# Substitutions in an antibody Fv against an N-acetyltransferase domain-containing protein

The target is an N-acetyltransferase domain-containing protein: MPITVHAYSSLDNSEIRDQLERLYDTSPEFGDGHDAIEQLEQDLQQYTTLYTAEFNTKIIGAIWSSGQGESKVLEYIVVHPANRGRGVAERLVEEACRIEESKGVKTFEPGCGAIHRCLAHIGKLHH

The starting Fv, numbered sequentially along each chain, is: VH: QVQLVQSGAEVKKPGASVKVSCKAFGYTFTSYNIHWVRQAPGQGLEWVGWIHPKSGKTNYAQKFQGRVTMTRDTSISTAYMELSRLRSDDTAVYYCARWLPSREALDIWGQGTMVTVSS VL: DIQMTQSPSSVSASVGDRVTIACRASESFDGSLNWYQQRPGKAPQLLIYAIGSLASGVPSRFSGSGSGTDFTLTINSLQPEDFATYYCQQFEGYTVTFGGGTKLEIK

The two are predicted to dock like this:
């Protein structure tokens, strides 16, 4: 089964929300997955899109794209520990950029070093 | 305004313990890890560890395992670092700093607490 | 454990000069590389995060770059207020490592 990337503009599905909370809880640098997803839910109603990497209907990674206009910040990337080393982060960034570009976005700013490296690798790192 | 305010300077003898406090203002204390970083006189920055205030989970640098304990009191938005069995080479300024997970960086730093260990 | 080596340990330069500070990791890592500025007697301040992103309020004369194990901080057109010590910082695997620092002195 391939890894697929999905975009979300809302978290109306409680199963998706629960999976995201558990996913963000796997990364202690985020502190609390519940608090992260509460913030995401508020931001989704403005200028934020959630992208998930999914395998066998399970969310194994996530990234946010935030901002108004032609420039977006990619941030809050997480990959489930059991799925690290499988190119999940690269797939998330590449597909998020592709979808955002189809909507008119021109530039991306990385929120962390992993995203910076992914953007550099696909030739989308800008000043 | 967002800030971290630390307790005052301490003078200790070798073998004693010290407990430094770090009070958060202007943000939701439980949402962000607090890191502790020390700096001996004339030296560079040395990471001690972090605490997640909501859960109380900690992660310490290997050098400090067994001598450092990080705690917090969420009712007063305060983190603590206790270092035991002090040695003269523990003399340093001890900083607390907030971890901003969206940037994977320490964005707000306390003013520092000088701890002097002398016989 | 990843070690971060900064060079030079100190540099003396004039106002208006371009200064480059290097930070080298002992091995490749996937996490963040950040830069902090510490003025004498003050706490460090975040300068650059995510390798090349400027923190809020940081002037555009500062830039960061790097890949693999080699990272640089560049100051274009050095100003008197840039007199400080600069630290790189690595994050991966739930742990933080700082470089040894580079002291920038203004002639």
């Amino acid at each position: 089964m391939p890894i697929t990337v999905h975009a979300y503009s809302s978290l109306d599905n409680s199963e998706i929300r629960d999976q995201l909370e558990r996913l963000y809880d796997t990364s202690p640098e985020f502190g609390d997955g519940h608090d992260a997803i509460e913030q995401l839910e508020q931001d989704l109603q403005q200028y934020t899109t959630l992208y998930t990497a999914e395998f066998n209907t399970k969310i194994i990674g996530a990234i946010w794209s935030s901002g108004q206009g032609e420039s977006k910040v990619l941030e809050y990337i997480v990959v489930h520990p059991a799925n690290r080393g499988r190119g999940v982060a690269e797939r998330l960034v590449e597909e998020a950029c592709r979808i955002e570009e189809s909507k008119g976005v021109k530039t991306f700013e990385p929120g962390c070093g992993a995203i910076h490296r992914c953007l550099a690798h696909i030739g989308k790192l800008h000043h | 305004q967002v800030q971290l305010v630390q307790s005052g300077a301490e003078v200790k003898k070798p073998g004693a313990s010290v407990k430094v406090s770090c009070k958060a203002f202007g943000y939701t204390f439980t949402s962000y890890n607090i890191h502790w970083v020390r700096q001996a006189p004339g030296q560079g920055l040395e990471w001690v560890g972090w605490i997640h205030p909501k859960s109380g989970k900690t992660n310490y640098a290997q050098k400090f395992q067994g001598r450092v304990t990080m705690t917090r009191d969420t009712s007063i938005s305060t983190a603590y670092m206790e270092l035991s069995r002090l040695r003269s080479d523990d003399t340093a300024v001890y900083y607390c700093a907030r971890w901003l997970p969206s940037r994977e960086a320490l964005d707000i730093w306390g003013q520092g607490t000088m701890v002097t260990v002398s016989s | 454990d990843i070690q971060m080596t900064q060079s030079p340990s100190s540099v003396s330069a004039s106002v208006g000069d371009r200064v480059t500070i290097a930070c080298r990791a002992s091995e490749s890592f996937d996490g963040s590389l950040n830069w902090y500025q510490q003025r004498p007697g003050k706490a460090p301040q975040l300068l650059i995060y995510a390798i090349g992103s400027l923190a809020s309020g940081v002037p555009s004369r500062f830039s960061g770059s790097g890949s693999g194990t080699d990272f640089t901080l560049t100051i274009n057109s050095l100003q008197p207020e840039d007199f400080a010590t600069y630290y790189c910082q690595q994050f991966e695997g739930y742990t933080v490592t700082f470089g040894g620092g580079t002291k920038l002195e203004i002639k």

Every structure and outcome here is a computer prediction, and none has been confirmed by experiment.

## VH R103N

VH R103, in CDR-H3, forms a salt bridge with target E75. Is the predicted effect of R103N beneficial, detrimental or neutral?

Strongly detrimental. The mutant has no reliably modelled position on the target. Asparagine is shorter than arginine and uncharged, so reach or positive charge may matter here. The starting design remains the current lead.

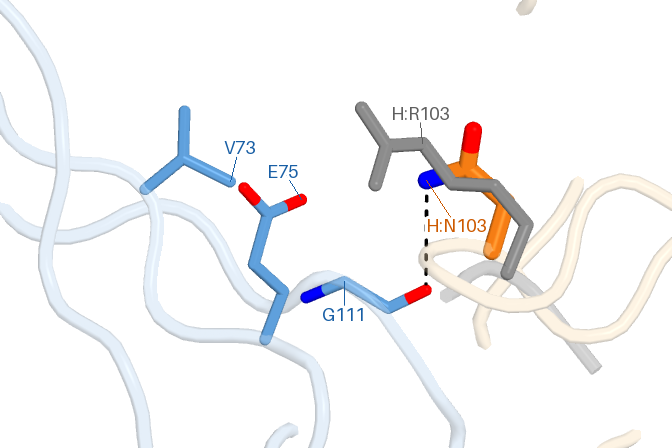
VH R103N is shown near target V73, E75 and G111, with the old side chain gray, the new one orange and target residues blue. Each close-up shows one of several predicted models, with close polar atoms joined by dashes; some don't hold up in repeat predictions, and the text doesn't count them.

## VL Y49N

VL Y49, a framework residue, rests against target G111. Would Y49N make a stronger or weaker predicted binder?

Much weaker. No convincing complex emerges, and the tyrosine stays. Glycine leaves the target's backbone exposed, and a broad ring probably covers that surface better than a small amide can.

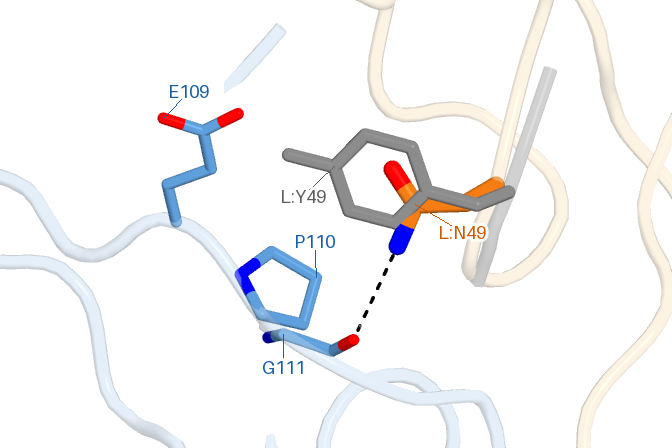
VL Y49N is shown with target E109, P110 and G111.

## VL F29Y

In CDR-L1, the backbone of VL F29 hydrogen-bonds to target R117. Would F29Y be a gain or a loss for predicted binding?

A loss. The mutant's placement is uncertain, and the current lead is unchanged. Tyrosine offers the same backbone and adds only a hydroxyl to the ring, so the original contact does not explain the result.

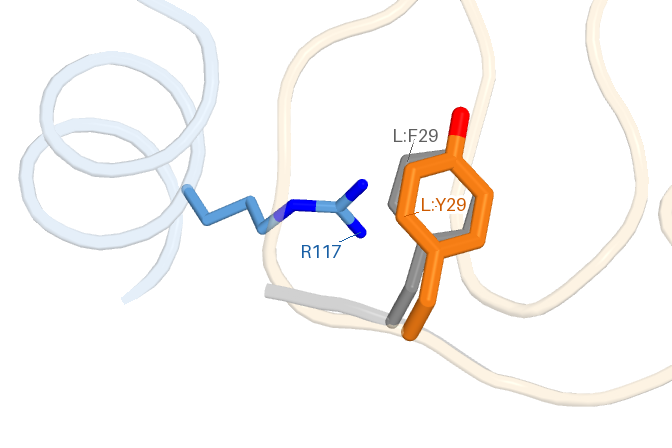
VL F29Y is shown with target R117.

## VH S102F

VH S102, in CDR-H3, lies against target Y76. Would the S102F mutant be expected to lose its grip?

No, its predicted grip stays about the same. The phenylalanine touches target Y24, F30 and Y76, while VH Y32 gains a hydrogen bond to target D43. Extra contact alone apparently brings no net benefit here, and the substitution is not carried forward.

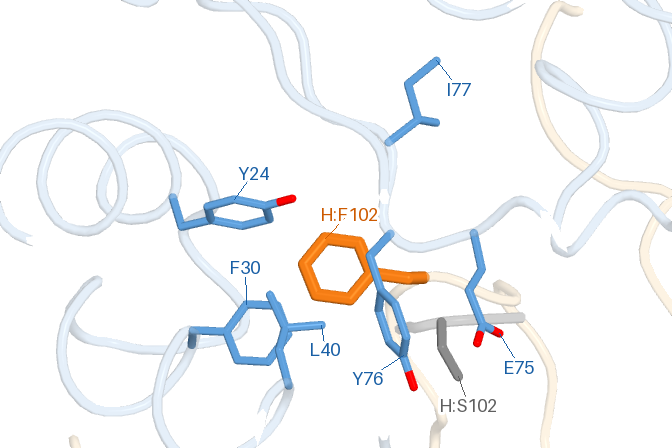
VH S102F is shown with target Y24, F30, L40, E75, Y76 and I77.

## VH H52L, VH E104M and VL A50V

VH H52 (CDR-H2) touches target G31 and D32 and hydrogen-bonds to the G31 backbone. VH E104 (CDR-H3) touches target C112 and lies near the like charge of target E29. VL A50 (CDR-L2) also meets C112, and its backbone hydrogen-bonds to target H116. What happens to predicted affinity when H52L, E104M and A50V are introduced together?

It falls sharply. No dependable binding arrangement is found, and all three substitutions are dropped. Any relief of charge repulsion may be outweighed by a lost histidine hydrogen bond or crowding by valine, but their effects cannot be separated.

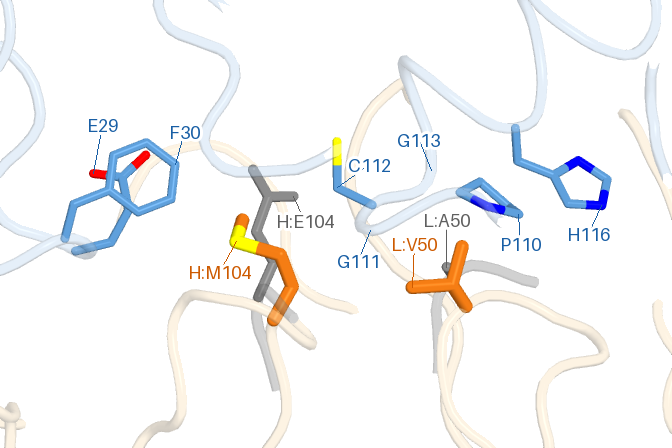
VL A50V and VH E104M are shown with target E29, F30, P110 to G113 and H116.

## VL I51A

VL I51, in CDR-L2, nestles against G113, H116 and R117 on a target helix. Is I51A predicted to be beneficial, detrimental or neutral?

Highly detrimental. The Fv can no longer be placed with confidence, so isoleucine stays. Alanine's methyl group is probably too small to supply the nonpolar surface that fits against this helix.

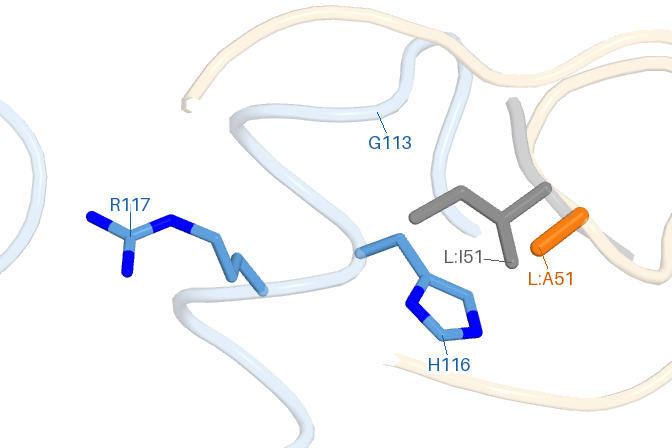
VL I51A is shown with target G113, H116 and R117.

## VH P101K

VH P101, in CDR-H3, sits against target F30. Would you expect a stronger or weaker binder from P101K?

Stronger, by prediction. Lysine keeps the contact with target F30, hydrogen-bonds to its backbone and reaches target Y76. Elsewhere, VH K54 trades a salt bridge with target D32 for one with target E38. Lysine may suit this site because its long hydrocarbon stem can lie along aromatic rings, and removing proline may also free the loop. This mutant becomes the current lead.

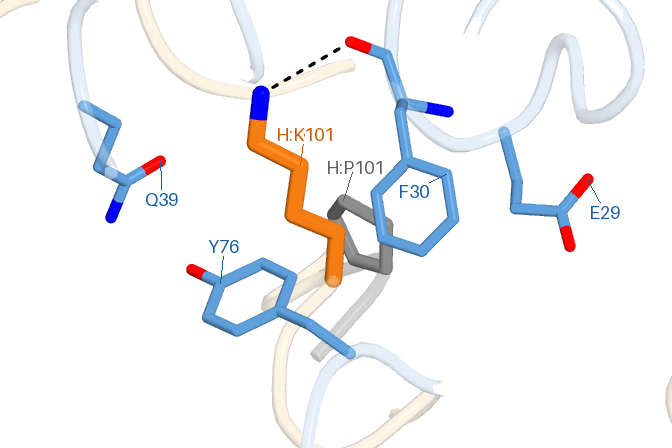
VH P101K is shown with target E29, F30, Q39 and Y76.

## VH S102N

Beside the new lysine, VH S102 still touches target Y76. Would S102N be a gain or a loss for modelled binding?

A gain. Asparagine contacts target E75 and Y76 and hydrogen-bonds to E75. VH N33 and VH H52 gain hydrogen bonds to the backbones of target E29 and F30, respectively, and VH W50 meets E29. Since phenylalanine makes little difference at this position, a polar group that reaches E75 seems more useful than bulk. S102N joins P101K in the current lead.

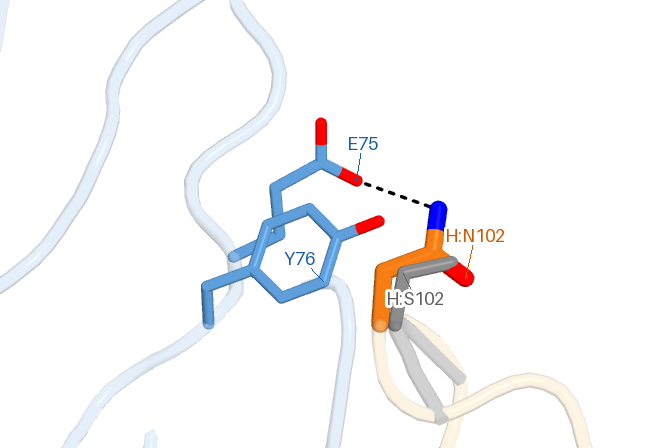
VH S102N is shown with target E75 and Y76.

## VL I51T

In the current lead, VL I51 still spans target G113, H116 and R117. Would I51T loosen the predicted grip?

Yes, considerably. Threonine retains only the H116 contact, and the backbone hydrogen bonds from VL F29 to target R117 and from VL A50 to target H116 disappear. Together with I51A, this suggests that isoleucine's nonpolar bulk holds the neighboring backbone in place against the helix. Isoleucine is kept.

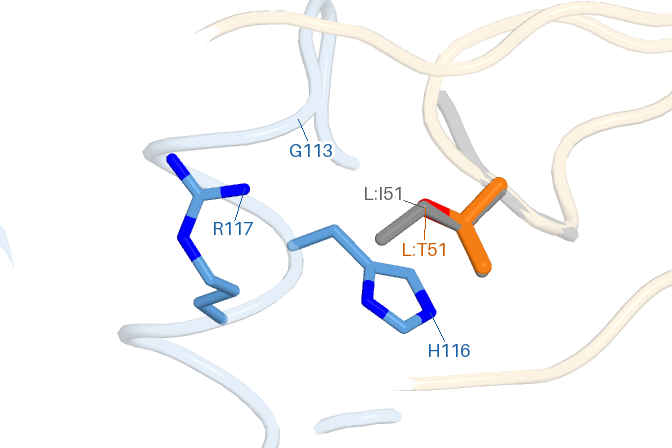
VL I51T is shown with target G113, H116 and R117.

## VH R103N alongside K101 and N102

With CDR-H3 now altered, VH R103 only grazes target G111. What happens to computed affinity when R103N is introduced in this setting?

It drops steeply. Asparagine hydrogen-bonds to the G111 backbone, but VH S31 loses its backbone hydrogen bond to target Q39, and VH N33 and VH W50 lose their interactions with target E29. Arginine may help position the wider interface through its length or charge, even when it makes little direct contact. It stays in the current lead.

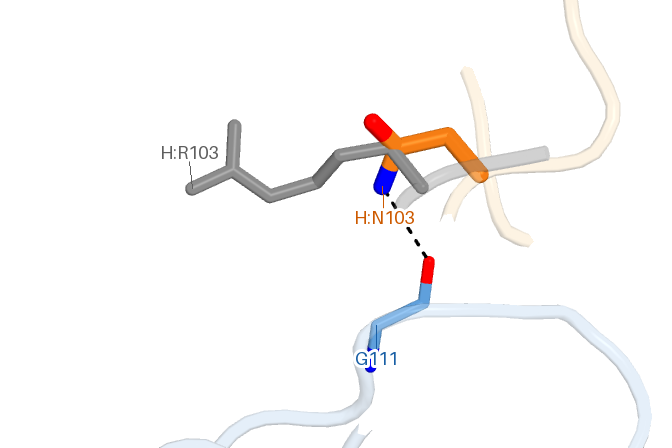
VH R103N is shown with target G111.

## VL A50H

VL A50 lies against target C112, with its backbone hydrogen-bonded to target H116. Which word fits the computed effect of A50H: beneficial, detrimental or neutral?

Detrimental, by a wide margin. The mutant yields no trustworthy complex and is set aside. An imidazole ring probably cannot fit where the binder's backbone comes so close to the target.

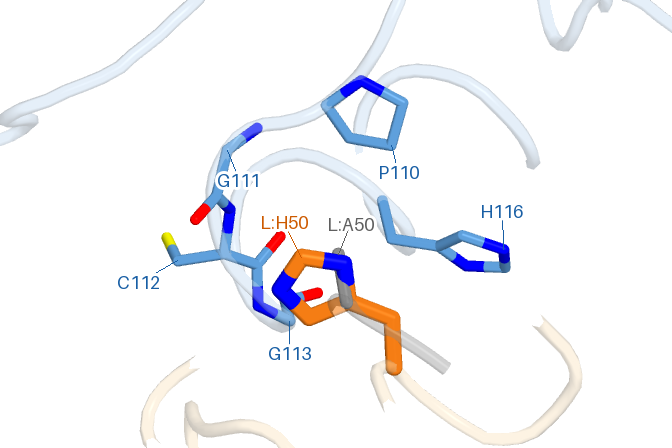
VL A50H is shown with target P110 to G113 and H116.

## VL S32H

VL S32, in CDR-L1, hydrogen-bonds to the backbone of target G113. Would S32H give a stronger or weaker modelled binder?

Far weaker. How the mutant would sit on the target is unresolved, and the current lead stands. Histidine can form hydrogen bonds, but its ring may be too bulky for this spot at the start of the target helix.

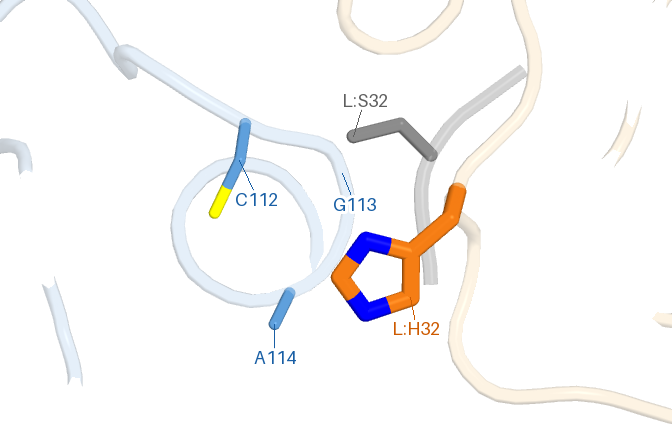
VL S32H is shown with target C112, G113 and A114.

## VH W99F, VL S32D and VL Y94G

VH W99 (CDR-H3) hydrogen-bonds to target E29, and VL S32 to the backbone of target G113. VL Y94 (CDR-L3) hydrogen-bonds to the backbone of target T26 and lies along S27, P28 and E29. Would W99F, S32D and Y94G together be a gain or a loss for predicted binding?

A gain. VH F99 rests against target E29, VL D32 keeps the bond to G113, and VL G94 only brushes E29. VH H52 gains contact with target D32 but loses its contact and hydrogen bond with target F30, while VH S31 loses its bond to target Q39.

Aspartate often suits the exposed backbone amides at the start of a helix, which could help here, but no single substitution can be credited. All three enter the current lead.

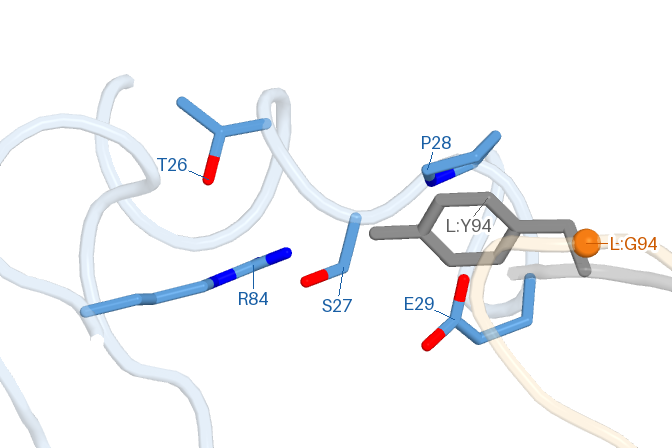
VL Y94G is shown with target T26 to E29 and R84.

## VL A50N

VL A50 now touches target P110 as well as C112, and keeps its backbone bond to target H116. Is the A50N mutant expected to lose grip?

Yes, its predicted grip loosens greatly. No well-defined complex results, so alanine stays. Like histidine, asparagine is larger and more polar than alanine, which again suggests a tight space suited to a methyl group.

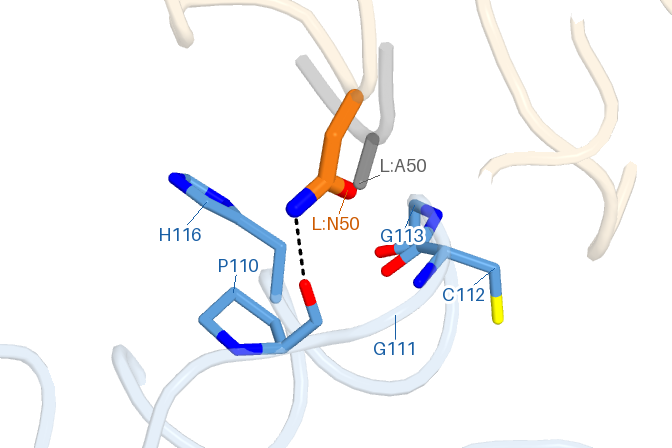
VL A50N is shown with target P110 to G113 and H116.

## VH N33G

VH N33, in CDR-H1, now makes only glancing contact with target P28 and E29. What happens to predicted affinity with N33G?

It holds roughly steady. Glycine makes no consistent contact with the target, and VH H52 no longer touches target D32. These interactions apparently contribute little in this setting. The current lead keeps its asparagine.

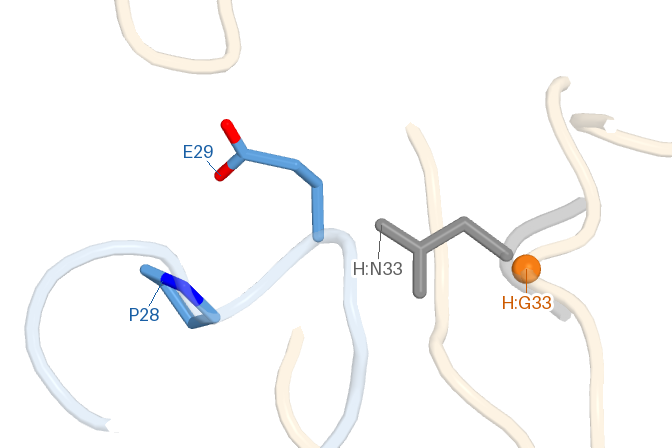
VH N33G is shown with target P28 and E29.

## The resulting design and what the target favors

The best design carries VH W99F, P101K and S102N with VL S32D and Y94G. It has a confidently modelled interface and is predicted to bind far better than the starting Fv.

Its sequence is: VH: QVQLVQSGAEVKKPGASVKVSCKAFGYTFTSYNIHWVRQAPGQGLEWVGWIHPKSGKTNYAQKFQGRVTMTRDTSISTAYMELSRLRSDDTAVYYCARFLKNREALDIWGQGTMVTVSS VL: DIQMTQSPSSVSASVGDRVTIACRASESFDGDLNWYQQRPGKAPQLLIYAIGSLASGVPSRFSGSGSGTDFTLTINSLQPEDFATYYCQQFEGGTVTFGGGTKLEIK

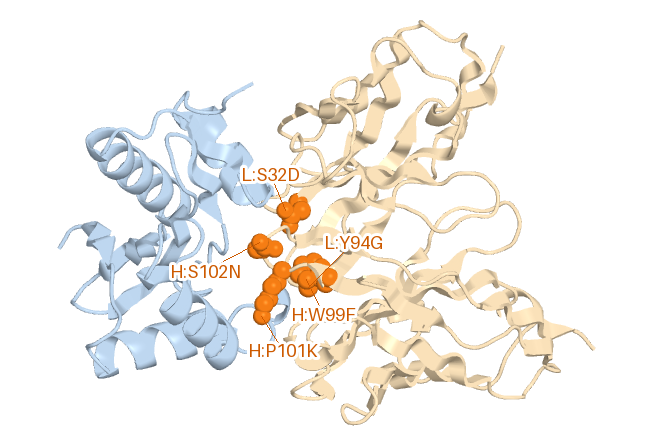
The whole final complex is shown with the target pale blue, the binder pale orange and the side chains that differ from the start as orange spheres.

On the VL side, the predictions favor a close fit to target P110 through R117. That means an aromatic ring at VL 49, a small alanine at VL 50 and a bulky nonpolar isoleucine at VL 51. A compact hydrogen-bonding residue, serine or aspartate, suits VL 32, while the backbone of VL 29 to 31 engages target R117.

In CDR-H3, they favor lysine at VH 101 against target F30 and Y76, asparagine at VH 102 to hydrogen-bond with target E75, and arginine at VH 103, which forms a salt bridge with E75 in the final model. VH K54 also pairs with target D32 and D35, although no mutant tests its importance.

The predictions argue against enlarging VL 50, shrinking VL 51, or placing histidine at VL 32, tyrosine at VL 29, or asparagine at VL 49 or VH 103.